# Side-chain requirements of a minibinder for a fimbrial protein

The target was a fimbrial protein from Enterobacteriaceae: MQSYETLRRIIYGMVMGYTFLSSPLNAANITSTQFTITGVLEAKTCAFNETSSSVTLPEVDTLSLNSSNSIQGSTFFPLSFNCNGGVTSISIKPYGSAVSNGDKTLFLNTNSAKNVGLRLLDKYGNILTPDGQTEVTFNYQGSSDKYTFTAGYAATGSGRVSGGTFQSMVIFTMTYS

The starting design was a 63-residue minibinder: QKTTRYLFAGVAAYLDDDGKADPEERRRALRELERSVDEELRAMEAKARSARLRDRDDDDDDD

Here is the predicted structure of the unmutated complex.
Amino acid sequence: MQSYETLRRIIYGMVMGYTFLSSPLNAANITSTQFTITGVLEAKTCAFNETSSSVTLPEVDTLSLNSSNSIQGSTFFPLSFNCNGGVTSISIKPYGSAVSNGDKTLFLNTNSAKNVGLRLLDKYGNILTPDGQTEVTFNYQGSSDKYTFTAGYAATGSGRVSGGTFQSMVIFTMTYS
Amino acid sequence: QKTTRYLFAGVAAYLDDDGKADPEERRRALRELERSVDEELRAMEAKARSARLRDRDDDDDDD
């Protein structure tokens, strides 16, 4: 049973091979027009200057976090990059885990401080969220080599902020054109 | 051409309840946290590097 199907497949393949060999040779002379180079003269590339970055936020009093929902301990967080090849537009998008309770626009703190998350702002002060629904897009000007975010604390609103250690991890993705 | 690039960012800090923490304990805890963040960032970088290795054949050029 298996040998019959194997033999039939081999015979069909040989017939198809002969048919294809007899056809393409007559059209080959049009290839001189096909091999004119029309490709991209410049390779567009961008990269962050580092594959990771860290920042330490200043200490803030938990009383200020408990009395206001606004960002506290605002710290500039510049991401440096370089681009070649005529890049004109860059988009940077943050991703991370959201806080479990309260204001889900905050990035999760994985350490012992309670009811506080990371606030991330673009350079205009707009909130960037951990869910991949917000991004920054800007024109590349050749002389600009960084984009500065603002990072800080904010209360989640789900209970009293209490002190401790704070750690939050953010993934930035860049696309360009 | 839609090339995606990644940067892994770590944020470390210490929050003090009403200034009750011993300053030396606070500084020690923050330094240990900063080291832990750096270790995690390096692990993320290594994982990302492994994912890029399968694309190296696409960048070969002929001389």

All structures and binding effects described here were computed, not measured.

The binder laid a strand between target segments Thr51–Leu57 and Gly164–Met174, hydrogen-bonding to both backbones. Its residues 7, 9, 11, 13 and 15 pointed into a hydrophobic groove, and its helix lay across the groove's rims. Each step introduced binder mutations into the running best, which was replaced only when predicted binding improved.

## The strand and its covering helix

Step 1 was L7R+A12M. Leu7 had rested against target Phe48, Ser52, Leu79 and Phe172, while Ala12 made backbone bonds to target Val55 and Leu57. Predicted binding trailed that of the running best. The variant could not be placed reliably, perhaps because arginine brought charge into a nonpolar pocket.

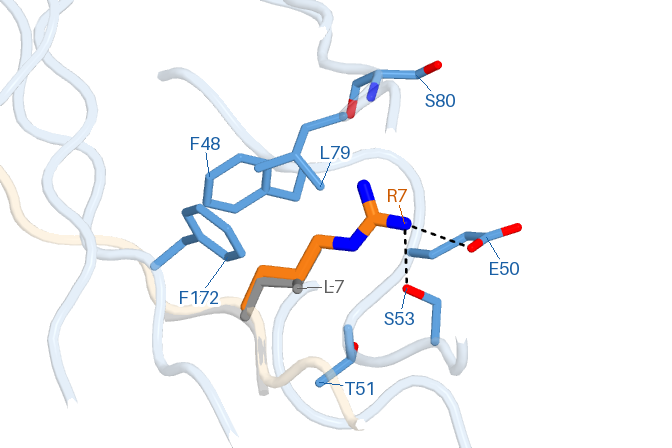
L7R is shown near target Phe48, Leu79 and Phe172, with the old side chain gray, the new one orange and target residues blue. Dashes in these pictures mark polar contacts in a single prediction; a bond that most other predictions lack is treated as absent in the text.

Step 2, A12S+L41Q, changed the same backbone-paired alanine and a helix leucine touching target Ser52 and Met169. The pair loosened the modelled grip. No dependable structure emerged, though glutamine may have covered the methionine less well than leucine.

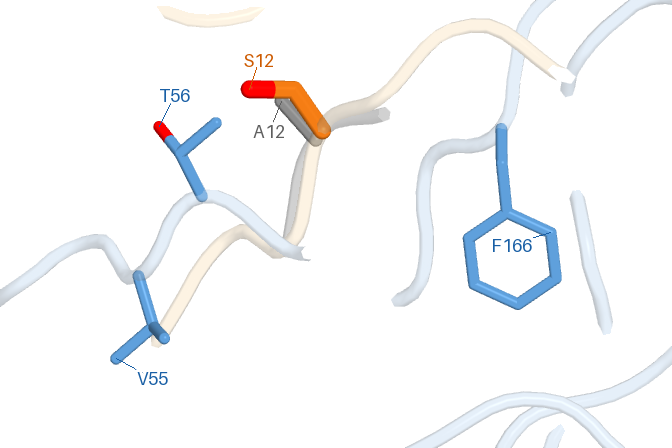
A12S is shown beside target Val55, Thr56 and Phe166.

Step 3 was R5F+V11E. Arg5 had contacted target Cys46, Ala47 and Met174, and Val11 faced target Val55, Leu57 and Leu118. Carrying both mutations, the binder was severely impaired in predicted binding. Its placement was uncertain, but burying a carboxylate among leucines would plausibly be costly.

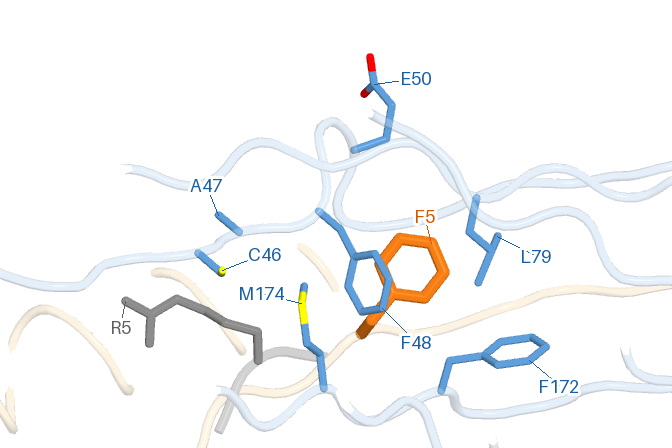
R5F is overlaid on the earlier pose near target Cys46, Ala47 and Met174.

In step 4, Y6A+E40F replaced a tyrosine lying on target Thr173 and a glutamate hydrogen-bonded to target Gln167. The combination was expected to lower affinity sharply. Without a trustworthy model of the complex, the cause remained open.

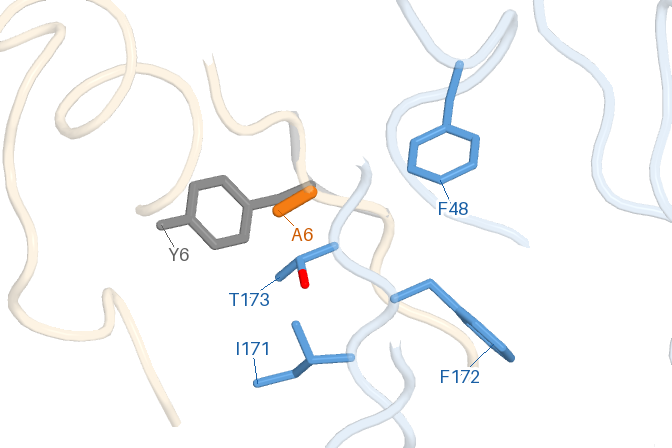
Y6A is shown beside target Ile171 and Thr173.

Step 5 combined R5P+L15I+V37T. Arg5 had bonded to the backbone of target Cys46, Leu15 sat among target Val60, Leu65, Val116 and Tyr153, and Val37 touched target Gln167. This binder was predicted to bind better than the running best, and all three mutations were carried forward. Ile15 kept its pocket and added target Gly163 and Phe166, Thr37 hydrogen-bonded to Gln167 as binder Glu40 ceased to, and Pro5 retained the backbone bond to target Met174. Fuller packing, a polar partner for the amide or a stiffer loop could each have contributed.

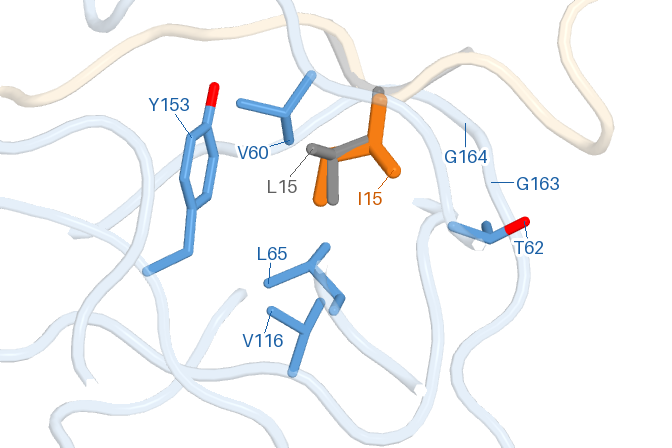
L15I is shown among target Val60, Leu65, Val116 and Tyr153.

## The middle of the groove and its rims

Step 6 was G10H+R42L. Gly10 had paired with the backbone of target Ser53 and Val55, whereas Arg42 had no lasting target contact. Computed affinity declined steeply relative to the running best. His10 reached target Gln167 and Met169, but binder Leu7, Val11 and Leu30 each lost packing, suggesting that the added bulk displaced both strand and helix.

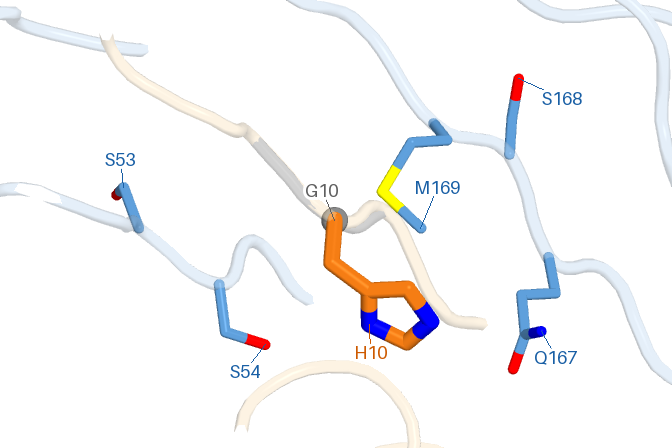
G10H is shown near target Ser53, Gln167 and Met169.

Step 7, E34D+T37S, trimmed helix residues that hydrogen-bonded to target Thr56 and Gln167, respectively. Predicted binding fell far behind that of the running best. No reliable arrangement was found, so aspartate's shorter reach and serine's missing methyl group both remained possible causes.

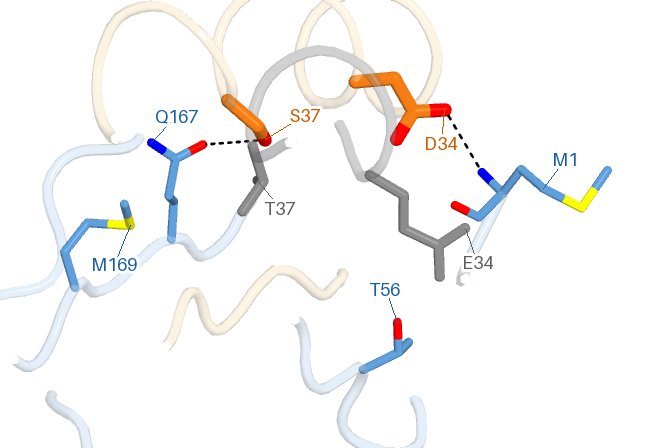
E34D+T37S is shown near target Thr56, Gln167 and Met169.

Step 8 was F8M+G10L. Phe8 had leaned on target Ile171, and Gly10 made only backbone bonds. Grafting these mutations onto the running best greatly weakened its modelled grip. Met8 lost Ile171, Leu10 pressed on target Gln167 and Met169, and binder Pro5 lost its backbone bond. Crowding at position 10 again seemed likely, although the missing ring may also have mattered.

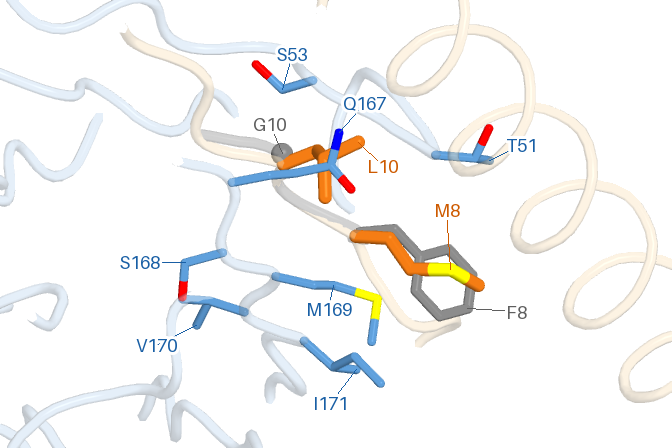
F8M+G10L is shown beside target Gln167, Met169 and Ile171.

## The aromatic pocket

Step 9, L7F+A9L, enlarged two inward-facing residues. Leu7 had touched target Phe48, Leu79 and Phe172, and Ala9 target Phe77 and Phe172. The binder was improved in predicted binding and became the running best. Phe7 added target Thr51 and Phe77, while Leu9 added target Val55 and Val170. Together they probably filled spare hydrophobic space, and both kept their backbone bonds.

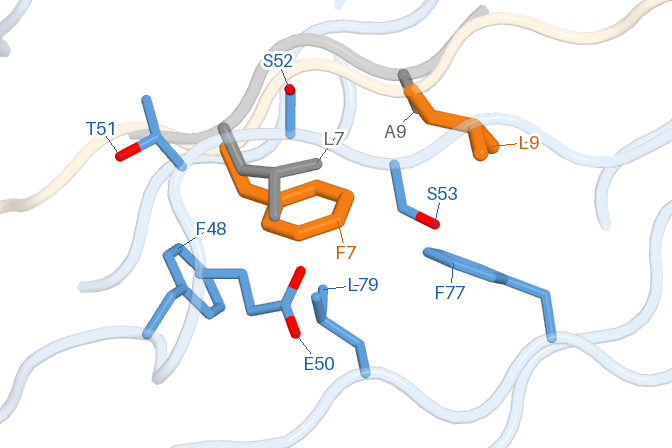
L7F+A9L is shown near target Phe48, Phe77 and Leu79, with the old binder laid onto the new pose.

Step 10, F7I+Y14N, exchanged that pocket phenylalanine and a tyrosine lying over target Gly164 and Thr165. In silico, the pair lowered affinity markedly. Ile7 no longer reached target Ser53 or Phe77, and Asn14 traded its former contacts for target Glu59 and Tyr153. Losing either broad ring could have accounted for the decline.

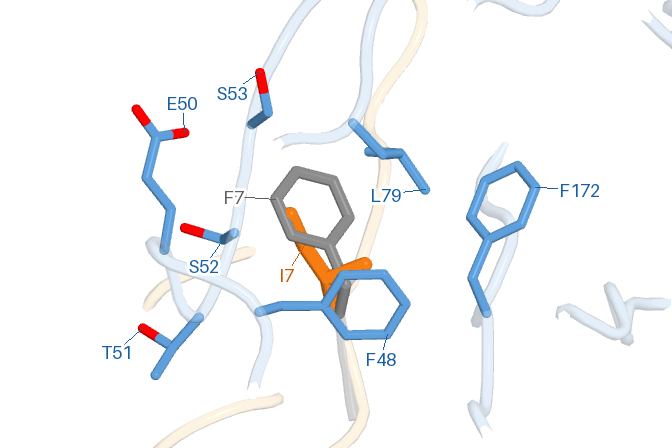
F7I is shown among target Phe48, Leu79 and Phe172.

Step 11 was F7M+F8Y+A13Q. Phe7 had occupied the pocket, Phe8 touched target Ile171, and Ala13 faced target Leu57, Tyr153 and Phe166. This binder was predicted to bind worse than the running best. Tyr8 preserved its contacts, but Met7 lost target Glu50 and Thr51, and Gln13 extended toward target Pro58 and Glu59 at the expense of packing on Phe166. Positions 7 and 13 were thus the likelier causes.

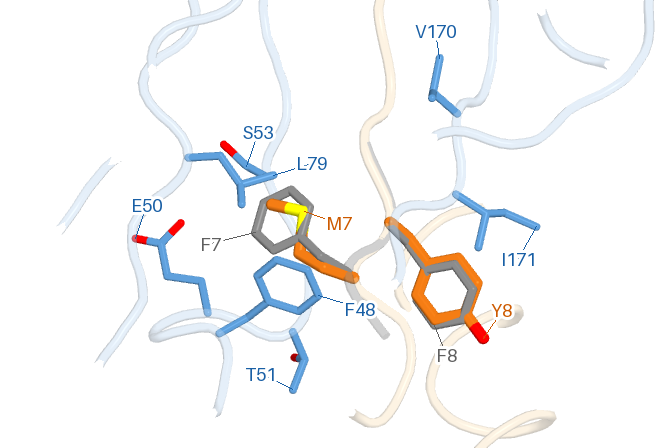
F7M+F8Y is shown near target Phe48, Leu79 and Ile171.

## The polar margins and the adjoining strand

Step 12 was R26Q+E34D+D55A. Arg26 had formed a salt bridge with target Glu59, Glu34 bonded to target Thr56, and binder Asp55 had no regular partner. Computed affinity was on par with the running best, so the mutations were not kept. Gln26 hydrogen-bonded to Glu59, while Asp34 only grazed Thr56. Neither original bond appeared essential, which suggested that T37S, alone or with E34D, lay behind the loss in step 7.

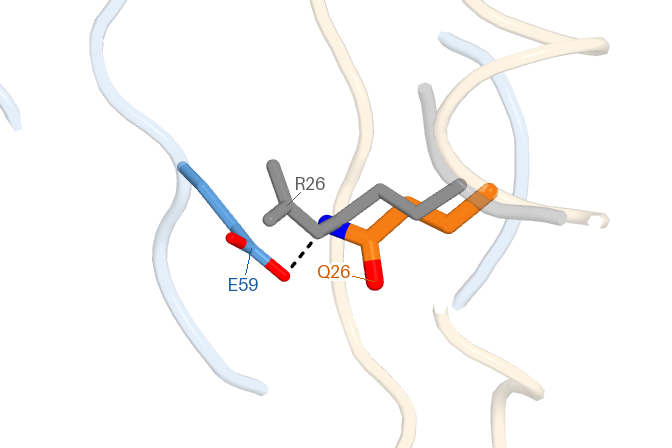
R26Q is shown beside target Glu59.

Step 13, L9A+Y14F, altered the leucine contacting target Val55, Phe77, Val170 and Phe172, and the tyrosine over target Gly164 and Thr165. Predicted binding trailed that of the running best. Phe14 kept the ring's contacts, whereas Ala9 lost its packing on Val55 and Val170, making a reopened cavity the more probable explanation.

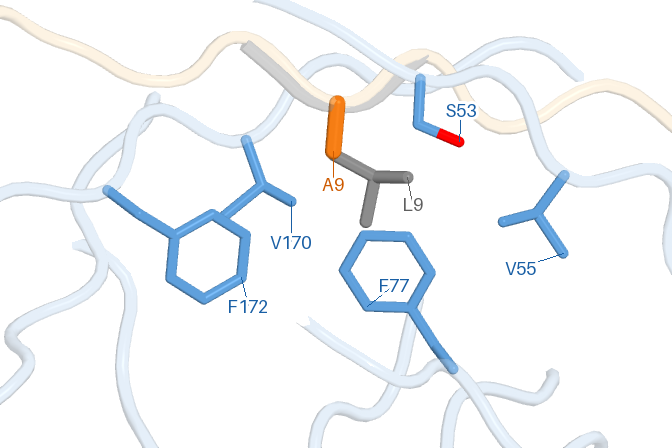
L9A is shown among target Val55, Phe77, Val170 and Phe172.

Step 14 was D17E+E45R+A51L. Asp17 had bonded to target Thr62, Glu45 contacted target Thr51 and Ser52, and binder Ala51 made no persistent contact. The mutations left the modelled grip essentially unchanged and were set aside. Glu17 exchanged Thr62 for a salt bridge with target Arg160, and Arg45 kept its contacts despite the reversed charge, presumably because hydroxyl groups can both donate and accept hydrogen bonds.

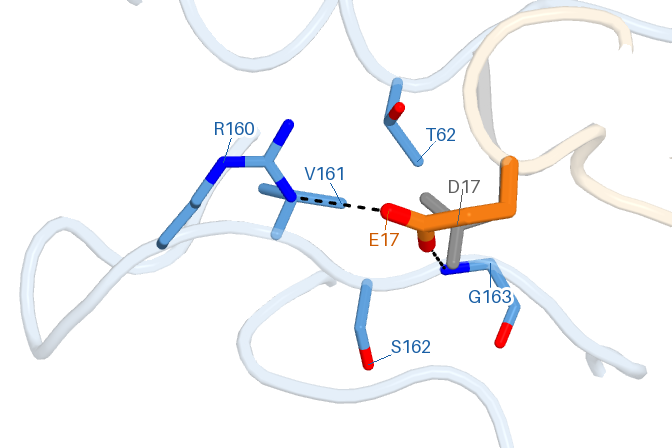
D17E is shown near target Thr62, Arg160 and Gly163.

In step 15, Y14N+E34P replaced the ring over target Gly164 and Thr165 and the glutamate bonded to target Thr56. The binder was heavily impaired in predicted binding, with no well-defined position on the target. Proline may have disrupted the helix, although Y14N had also accompanied the large loss in step 10.

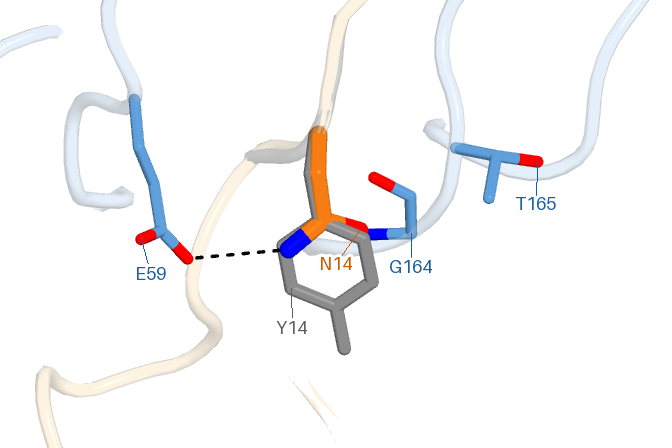
Y14N is shown beside target Glu59, Gly164 and Thr165.

## The two faces of the strand and the N-terminal loop

Step 16 was T3V+G10I. Thr3 had only brushed target Met174 and Tyr176, and Gly10 paired with target Ser53 and Val55. The mutations were expected to lower affinity greatly. Ile10 met target Gln167, while binder Arg26 and Leu30 lost packing on the rim. As with histidine and leucine, a side chain here appeared to unseat part of the helix.

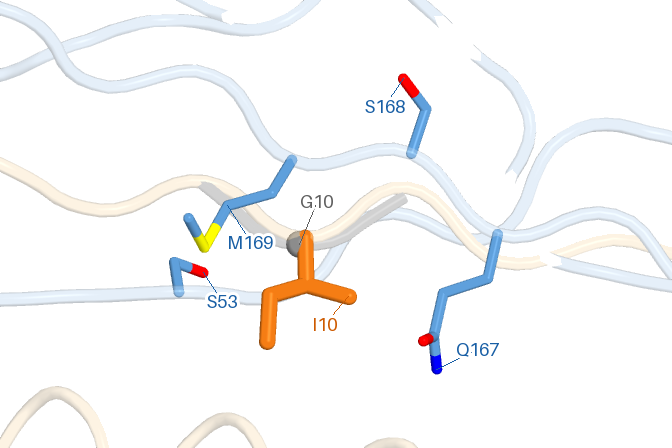
G10I is shown near target Ser53, Gln167 and Met169.

Step 17 combined F8R+V11Y+A13E. Phe8 had touched target Ile171, Val11 target Leu57 and Leu118, and Ala13 target Leu57, Tyr153 and Phe166. This binder was predicted to bind far worse than the running best. No credible complex resulted, plausibly because the groove received both a bulky ring and a charge.

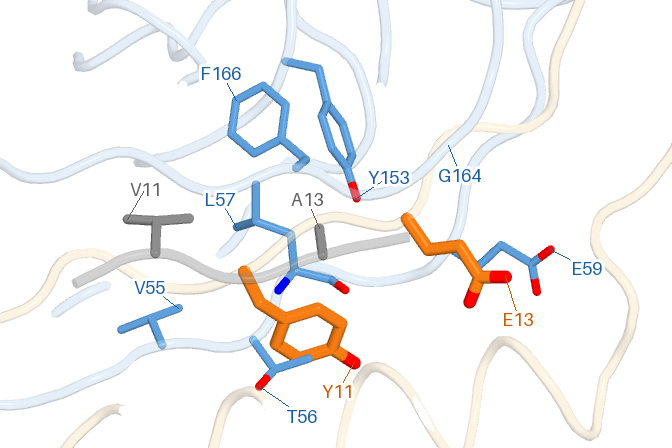
V11Y+A13E is overlaid on the earlier pose near target Leu57, Tyr153 and Phe166.

Step 18 was Y6K+L33V. Tyr6 had rested on target Thr173, and Leu33 on target Thr165 and Gln167. In silico, affinity improved over the running best, and both mutations were retained. Lys6 still lay on Thr173, probably through its aliphatic stem. Val33 kept Thr165 but released Gln167, which gained a hydrogen bond from binder Ser36. The smaller valine may have made room for that bond, though neither mutation was tested alone.

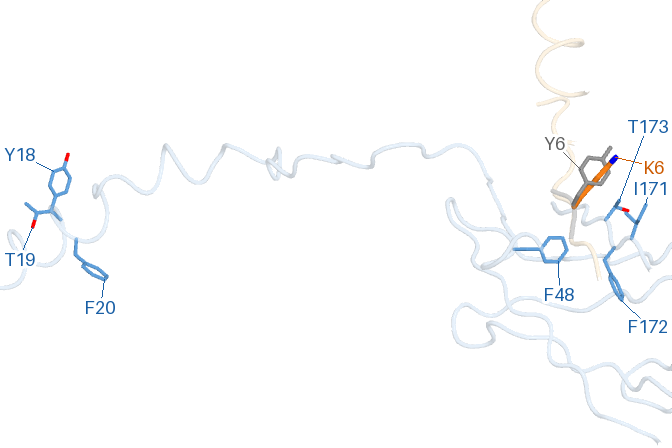
Y6K is shown near target Ile171, Phe172 and Thr173.

Step 19 was T4I+A13G. Thr4 had skimmed target Thr173 and Met174, and the Ala13 methyl group touched target Leu57, Tyr153 and Phe166. Predicted binding resembled that of the running best, which stayed in place. Gly13 lost the side-chain packing, but Ile4 settled on Thr173 and the backbone of binder Tyr14 bonded to target Val60 and Tyr153, perhaps in compensation.

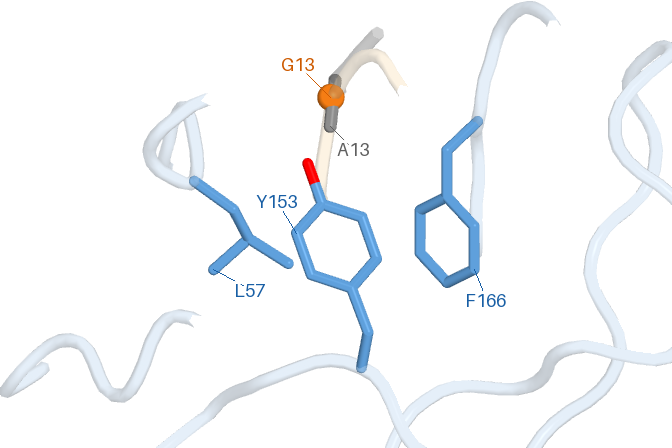
A13G is shown among target Leu57, Tyr153 and Phe166.

## The whole interface

The best design, from step 18, carried R5P+Y6K+L7F+A9L+L15I+L33V+V37T and was predicted to bind far better than the start. Its sequence was: QKTTPKFFLGVAAYIDDDGKADPEERRRALREVERSTDEELRAMEAKARSARLRDRDDDDDDD

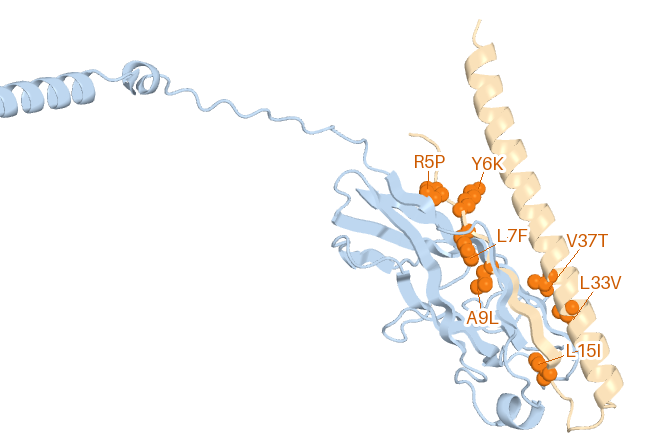
The final complex is shown with the target pale blue, the binder pale orange and side chains that differ from the start as orange spheres.

Because mutations always came in groups, preferences at single positions remained inferences. The predictions favored a strand paired with both edges of the groove and a nonpolar inward face sized to fit it: binder Phe7 and Leu9 among the target's phenylalanines, compact Val11 and Ala13 in the middle, and Ile15 at the far end. On the outward face they favored glycine at position 10 and aromatic rings at 8 and 14, and accepted lysine at 6. In the helix they favored Val33 with Ser36 and Thr37 around target Gln167, while binder positions 17, 26 and 45 tolerated other polar side chains.

The predictions argued against bulk at binder position 10, charge at inward positions 7, 11 and 13, smaller residues at 7 and 9, asparagine at 14, and proline at helix position 34.